The surface that the binder covers lies toward the C-terminus of an antitoxin from Comamonadaceae. It comprises a helix bearing leucines among polar side chains, a connecting loop, and a second helix that presents phenylalanines and a methionine. The binder is an 88-residue miniprotein of three helices. All structures here are computed, and every statement about binding rests on calculation rather than experiment.

Target sequence: MSLAQQIKPISYLKSHAADIIKNFATNPDPLIITQNGEAKMVVLDIQAYEQQQETMALLKLIAMGNKELAQGQFQEADDFFSEMAREE

Starting binder sequence: SLPLYRYKYNILVRATRRVLRLKRRARRTEDEEKKEELEEETEDRRELTYAALNELERQIRQNVDPDNEEARGMLRGIERMKRILERV

In silico complex, binder last:
């Protein structure tokens, strides 16, 4: 992860948007945009953003499931698919 | 570890079942406003669960021996759940 490639002024975003998109194909690391020396924006490759959302979705469902008792759950998958097969 | 992935897998089986239950409730509901609320909830839970399935699949493929029979079974179950959710 190169710090110089990840932090650019907003003028770079304005003048190099197509290059930023192209570079995500080989380096999906977030780009930090500064204005007046302060970090103001994050630009992230859309596929990297989607992976982050999928990770959060799994964590959310795990957290919801942890509030329920976990006992007996190792057998539930077989019951579910058996029910689906019988309904068809 | 494989027991951890099995635990997550079983949570996602329950989550998939919940999507199907919401769909059935929406179909049986006659009140137009309530039906629309249930349809939105169903779509939200479907998308969340599908995203979580993608992430669990990725974790298993990255971290478990591809020749492990239980892991292969979970991957087949994930694919089957994704196909079920696509028809919702």
């Amino acid at each position: 992860m190169s710090l110089a490639q990840q932090i650019k002024p907003i003028s770079y975003l304005k003048s190099h948007a197509a290059d930023i998109i192209k570079n995500f194909a080989t380096n999906p690391d977030p780009l930090i945009i500064t204005q007046n020396g302060e970090a103001k924006m994050v630009v992230l490759d859309i596929q990297a953003y989607e992976q982050q959302q999928e990770t959060m979705a799994l964590l959310k469902l795990i957290a919801m499931g942890n509030k329920e008792l976990a006992q007996g759950q190792f057998q539930e998958a077989d019951d579910f698919f058996s029910e689906m097969a019988r309904e068809e | 570890s494989l027991p951890l992935y099995r635990y997550k897998y079983n949570i996602l089986v329950r989550a998939t079942r919940r999507v199907l239950r919401l769909k059935r409730r929406a179909r049986r509901t006659e009140d137009e406003e309530k039906k629309e609320e249930l349809e939105e909830e169903t779509e939200d839970r479907r998308e969340l669960t599908y995203a979580a399935l993608n992430e669990l699949e990725r974790q298993i493929r990255q971290n478990v021996d591809p020749d492990n029979e239980e892991a292969r079974g979970m991957l087949r179950g994930i694919e089957r759940m994704k196909r079920i959710l696509e028809r919702v």

Binder helix 1 runs from the target's Leu58 and Leu61 past the loop to Phe80. Helix 2 lies against the target between Gln51 and Leu61, and helix 3 reaches Phe81 and Met84. Each step alters the binder and is compared with the reference, the best design so far, which is initially the starting sequence.

Should p.Leu20Phe and p.Arg58Asn be adopted, the target is predicted to be held far more weakly. In the reference, Leu20 packs against target Phe80 and Met84, while Arg58 forms a salt bridge with target Glu54. Short, neutral asparagine cannot make that bridge, but the variant has no reliable pose in which to separate the two effects.

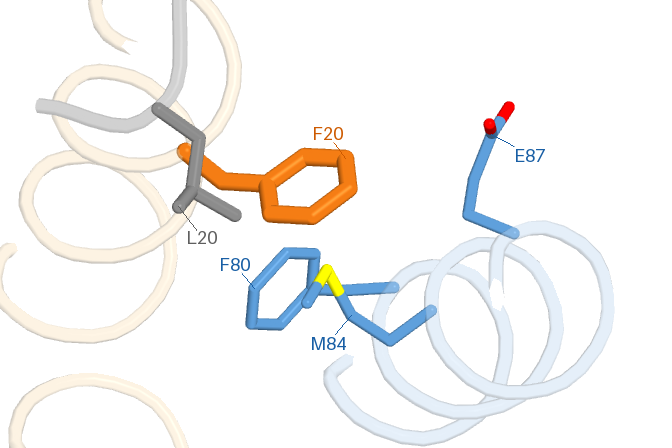
The p.Leu20Phe site beside target Phe80, Met84 and Glu87, with the old side chain gray, the new one orange and target residues blue. Dashes in these pictures mark polar contacts in a single prediction; the discussion ignores those that don't recur across predictions.

Introducing p.Lys8Ala, p.Asn10Leu and p.Arg14Leu keeps the predicted affinity about level. Position 14 gives up salt bridges to target Glu68 and Glu76, and Ala8 only grazes target Ile62. Both leucines meet target Phe74, so new nonpolar packing may offset the losses. The reference stands.

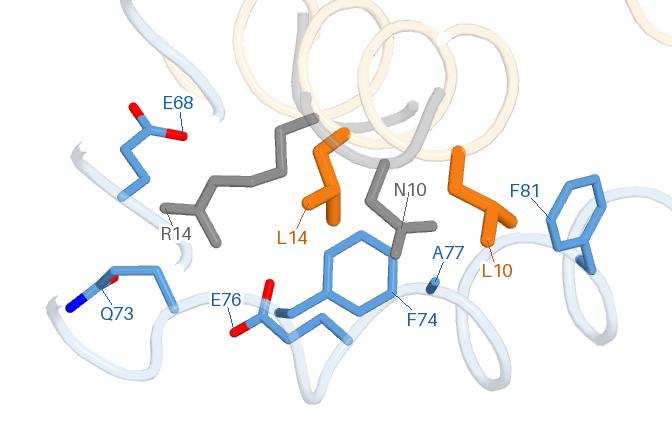
Substitutions p.Arg14Leu and p.Asn10Leu near target Glu68, Gln73, Phe74 and Glu76.

The variant with p.Arg17Phe, p.Arg18Tyr and p.Ala52Ser is modelled to bind far less tightly and cannot be placed with confidence. Aromatic rings replace arginines that paired with target Glu83 and Glu68, and a hydroxyl is added where Ala52 rested on target Ala57 and Leu58. Either change could be costly.

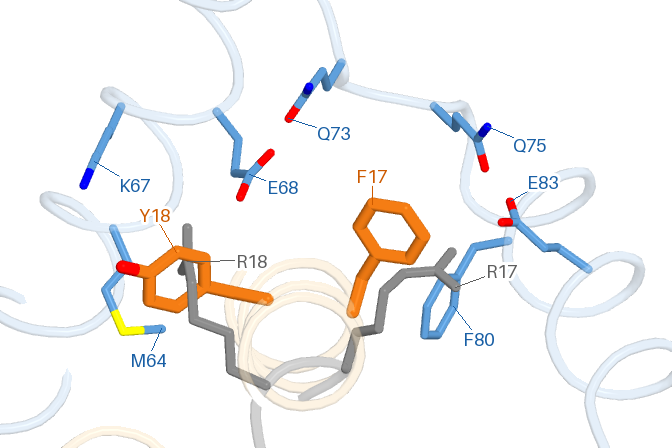
Substitutions p.Arg17Phe and p.Arg18Tyr near target Glu68, Phe80 and Glu83.

Should the binder carry p.Lys8Glu, p.Leu20Tyr and p.Gln59His, its predicted affinity falls. Glu8 still touches target Ile62, and His59 makes no lasting contact. Tyr20 lies against target Met84 and Glu87 but no longer Phe80, a loss that may outweigh new salt bridges from binder Arg21 and Arg24.

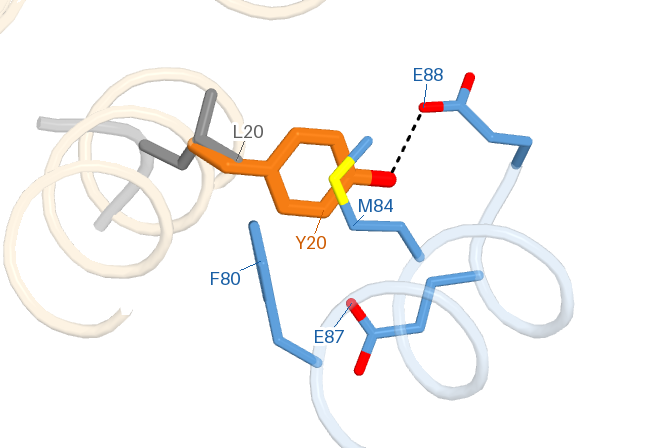
The p.Leu20Tyr site with target Phe80, Met84 and Glu87.

With p.Glu55Ile and p.Leu56Val adopted, the expected hold on the target is far weaker, and no dependable pose emerges. Binder Glu55 hydrogen-bonded to target Thr55 but sat close to the like charge of target Glu54, while Leu56 merely brushed target Leu58. Removing the repulsion is evidently not enough, perhaps because β-branched side chains fit this helix poorly.

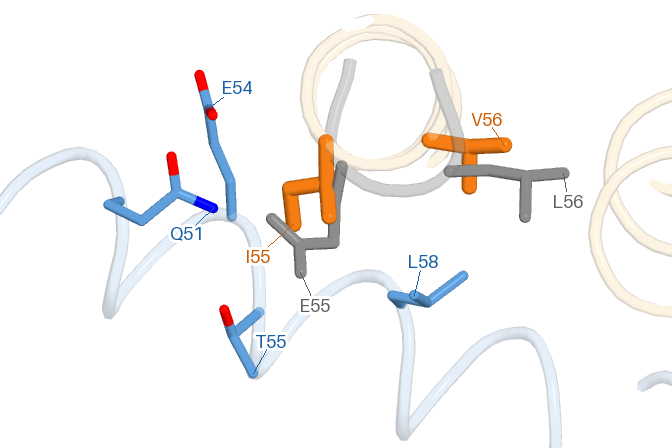
Substitutions p.Glu55Ile and p.Leu56Val opposite target Glu54, Thr55 and Leu58.

Introducing p.Asn10Met, p.Ala52Asp and p.Arg80Val sharply lowers the computed affinity and leaves the pose uncertain. Asn10 lay against target Gln73, and Arg80 hydrogen-bonded to the backbone of target Phe81. Asp52 is a plausible cause, since it would press a charge against target Ala57 and Leu58.

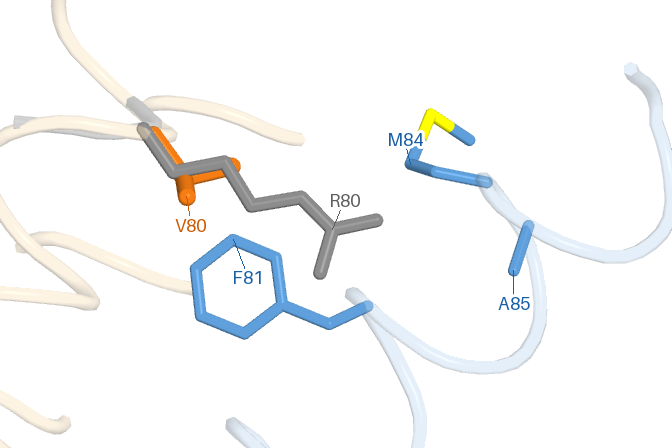
The p.Arg80Val site, laid onto the earlier pose, with target Phe81, Met84 and Ala85.

The p.Arg6Pro and p.Ala52Val variant is predicted to bind far less tightly than the reference, again without a trustworthy pose. Arg6 scarcely touched target Phe74, but proline may distort helix 1. Valine, like serine and aspartate before it, enlarges position 52, which suggests that space there is scarce.

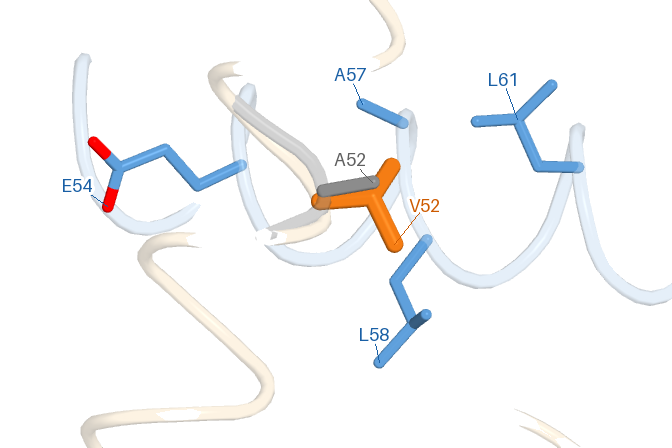
The p.Ala52Val site, laid onto the earlier pose, facing target Ala57, Leu58 and Leu61.

Should the binder carry p.Ile11Gly, p.Ala15Gly and p.Gln59Asp, its modelled affinity drops steeply, and no firm placement is found. The glycines remove side chains that covered target Leu61, Ile62 and Gly65, and they may also loosen helix 1. Gln59 had little contact to lose.

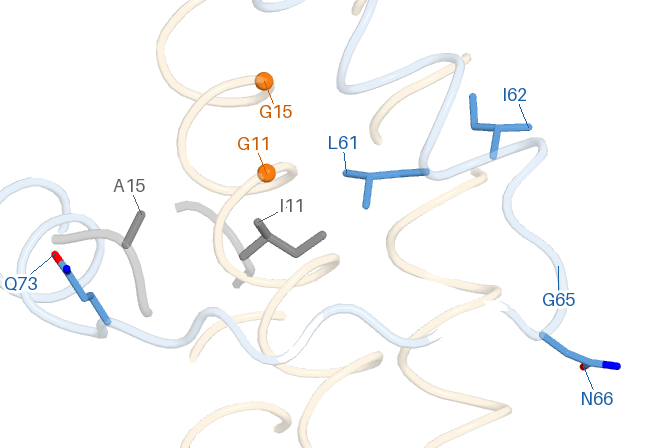
Substitutions p.Ile11Gly and p.Ala15Gly beside target Leu61, Ile62 and Gly65.

Should p.Leu12Gln, p.Arg58Lys and p.Arg80Phe be adopted, the predicted grip is much weaker and the pose unresolved. Glutamine puts a polar amide where Leu12 met target Leu58 and Leu61. Lys58 retains the charge but not arginine's hydrogen-bonding geometry, and Phe80 on the binder cannot donate Arg80's hydrogen bond. Their separate effects are unknown.

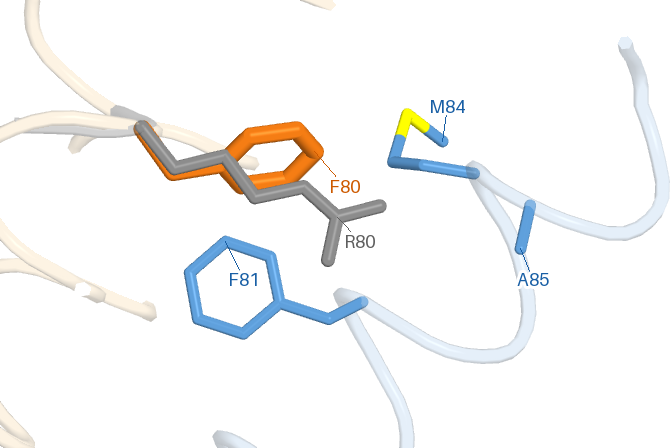
The p.Arg80Phe site, laid onto the earlier pose, near target Phe81 and Met84.

Introducing p.Arg6Tyr and p.Leu20Trp leaves the expected affinity essentially unchanged, and neither is retained. Tyr6 stays peripheral. Trp20, unlike tyrosine, preserves packing on target Phe80 as well as Met84, and it also reaches Glu87, so bulk alone seems no obstacle here. Binder Arg24 gains a salt bridge while Arg18 loses one.

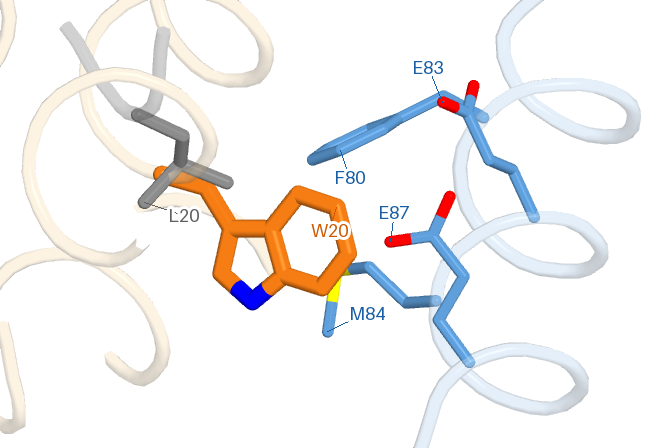
The p.Leu20Trp site against target Phe80, Met84 and Glu87.

The variant combining p.Tyr7Phe and p.Asn54Trp binds far less tightly in the prediction and has no credible pose. Phenylalanine lacks the hydroxyl with which Tyr7 bonded to target Asn66, and a bulky indole replaces the amide that bonded to target Glu54. One or both polar links may help to position the binder.

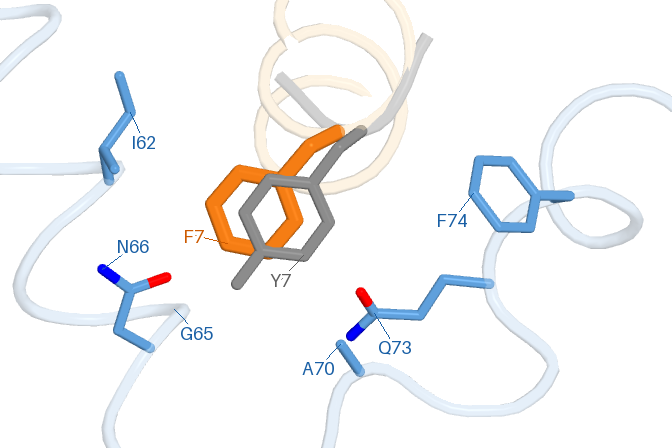
The p.Tyr7Phe site, laid onto the earlier pose, near target Asn66 and Ala70.

Should the binder carry p.Asn54Gly and p.Arg58Lys, its computed affinity falls a long way, with no settled pose. Both original residues engaged target Glu54. Every variant altering either position has fared badly, which implicates this polar cluster, although neither residue is changed alone.

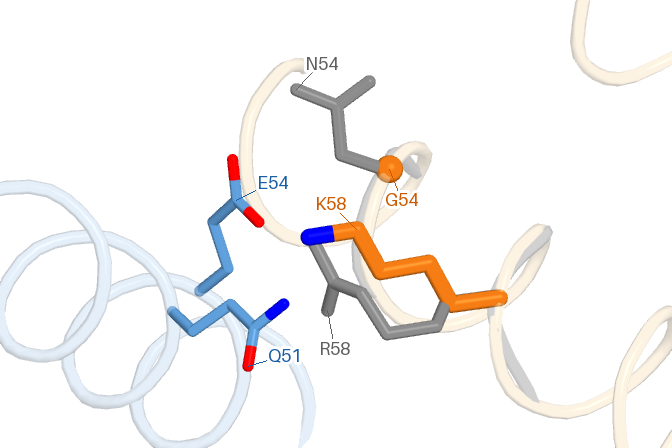
Substitutions p.Arg58Lys and p.Asn54Gly, laid onto the earlier pose, with target Gln51 and Glu54.

Should p.Arg14Asn, p.Glu55Ala and p.Asp67Glu be adopted, the target is predicted to be held more tightly. Asn14 trades its predecessor's salt bridges for packing on target Phe74 and a hydrogen bond to the Gln75 backbone. Ala55 removes the like charge beside target Glu54 while still touching Leu58, and binder Arg58 gains hydrogen bonds to target Thr55 and the Gln51 backbone. Glu67 makes no steady contact, so the gain probably arises at position 14, 55 or both. All three substitutions enter the new reference.

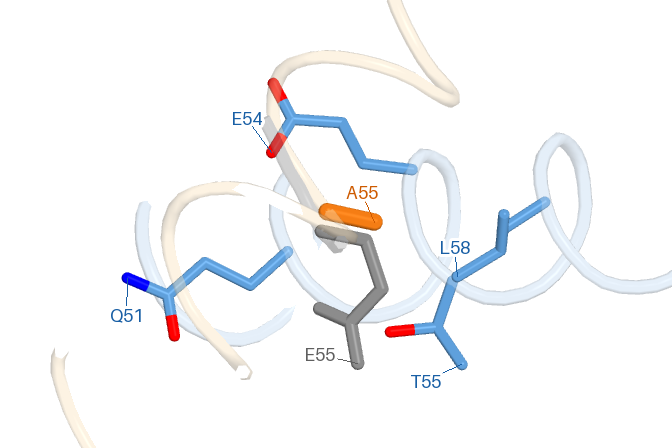
The p.Glu55Ala site with target Gln51, Glu54, Thr55 and Leu58.

Introducing p.Asn10Gln, p.Ala51Arg and p.Arg80Glu keeps the modelled affinity much the same. Gln10 adds a hydrogen bond to the backbone of target Gln75, and Arg51 a salt bridge to target Glu50, yet these yield no net benefit. Glu80 still packs on target Phe81 despite the reversed charge. The reference is unchanged.

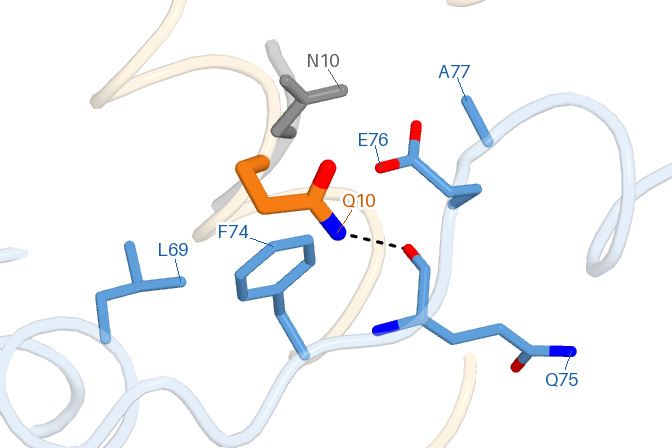
The p.Asn10Gln site beside target Phe74, Gln75 and Glu76.

The variant with p.Lys8Arg, p.Ala55Ile and p.Leu56Phe is expected to bind less tightly than the reference. Arg8 maintains contact with target Ile62, while Phe56 finds no steady partner. Ile55 extends to target Thr55, and binder Arg58 loses its recently gained hydrogen bonds. The larger side chain may crowd out that network, consistent with the earlier isoleucine variant.

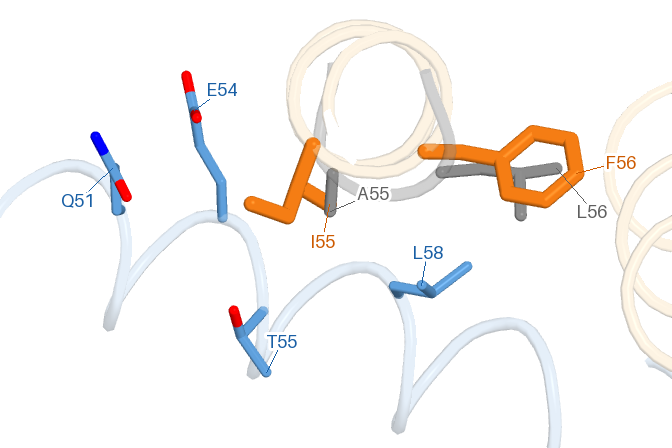
Substitutions p.Ala55Ile and p.Leu56Phe near target Glu54, Thr55 and Leu58.

Should the binder carry p.Leu12Ile, p.Leu56Phe and p.Met81Ile, its predicted affinity holds steady, and none is carried forward. Ile12 only skims target Leu58 and Leu61, but Phe56 now rests on Leu58, and Ile81 preserves contact with target Phe81. The tolerance of Phe56 here casts further suspicion on Ile55 in the preceding step.

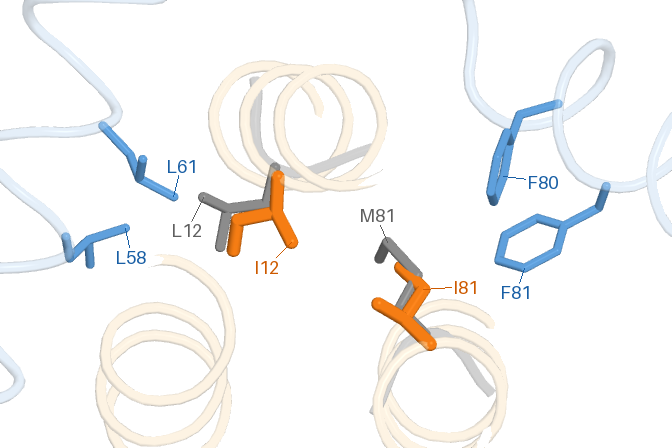
Substitutions p.Leu12Ile and p.Met81Ile with target Leu58, Leu61, Phe80 and Phe81.

With p.Arg45Asn and p.Ala52Gly adopted, the computed hold on the target is tighter. Position 45 hardly touches target Met64 before or after, and Gly52 makes only light contact where alanine packed on target Ala57 and Leu58. Meanwhile binder Tyr7 gains target Ile62, Ile11 gains Leu61, and Arg17 bonds to the Gln73 backbone, although binder Ala15 and Thr49 leave Leu61. Losing the methyl group may let the helices settle better, but Asn45 could also contribute. Both substitutions join the reference.

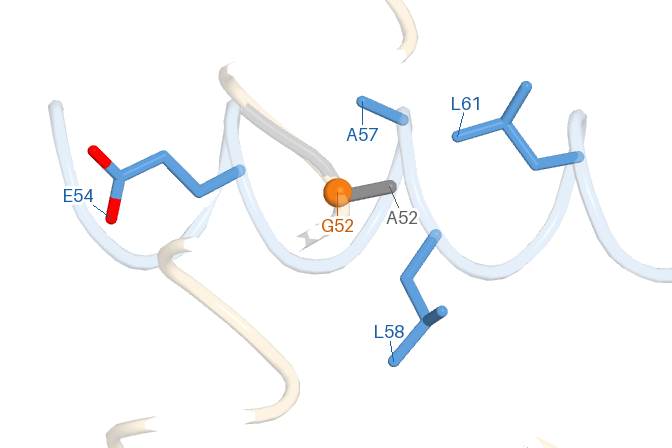
The p.Ala52Gly site facing target Glu54, Ala57, Leu58 and Leu61.

Introducing p.Glu47Val and p.Arg80Met leaves the predicted affinity about where it is, so the reference stands. Position 47 has no stable target contact in either form. Methionine lies on target Phe81 as arginine and glutamate do, suggesting that a flexible chain matters more here than charge.

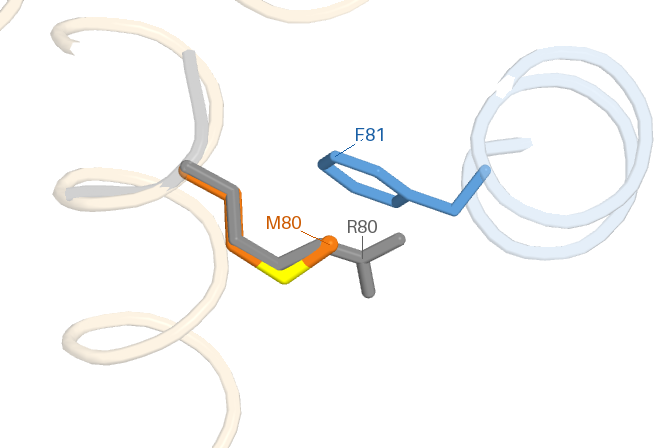
The p.Arg80Met site against target Phe81.

The best design overall carries p.Arg14Asn, p.Arg45Asn, p.Ala52Gly, p.Glu55Ala and p.Asp67Glu. It is predicted to bind far more tightly than the starting design, with a confidently modelled interface.

Final binder sequence: SLPLYRYKYNILVNATRRVLRLKRRARRTEDEEKKEELEEETEDNRELTYAGLNALERQIRQNVDPENEEARGMLRGIERMKRILERV

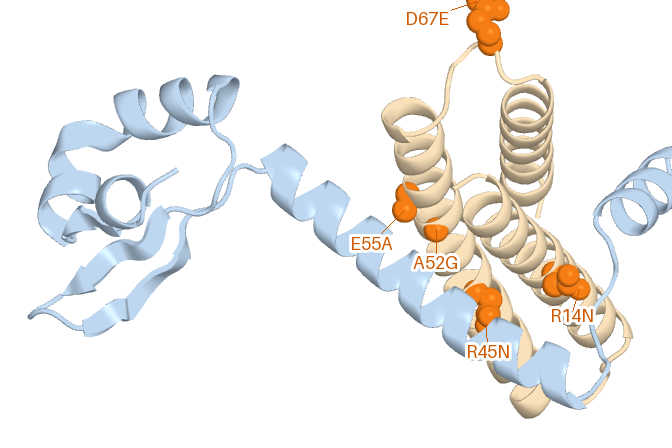
The final complex, with the target pale blue, the binder pale orange and side chains that differ from the start as orange spheres.

Against this target, the predictions favor nonpolar cover in two places. Binder Ile11, Leu12 and Leu48 meet the patch formed by target Leu58, Leu61 and Ile62, while binder Val13, Leu20, Met81 and Ile84 meet that formed by target Phe80, Phe81 and Met84. They also favor polar partners around these patches: Asn54 and Arg58 for target Glu54, Tyr7 for target Asn66, Arg18 for target Glu68, and Asn14 and Arg17 for the backbone of the target loop.

Where helix 2 approaches the target, the predictions favor small residues, namely glycine at position 52 and alanine at 55. Positions 10, 47 and 80 accept some variety without evident gain. The changes to avoid appear to be anything larger than alanine at 52, isoleucine or an acid at 55, replacement of Asn54 or Arg58, and glycine or polar residues in the nonpolar face of helix 1. Because substitutions always come in combination, each of these preferences remains an inference.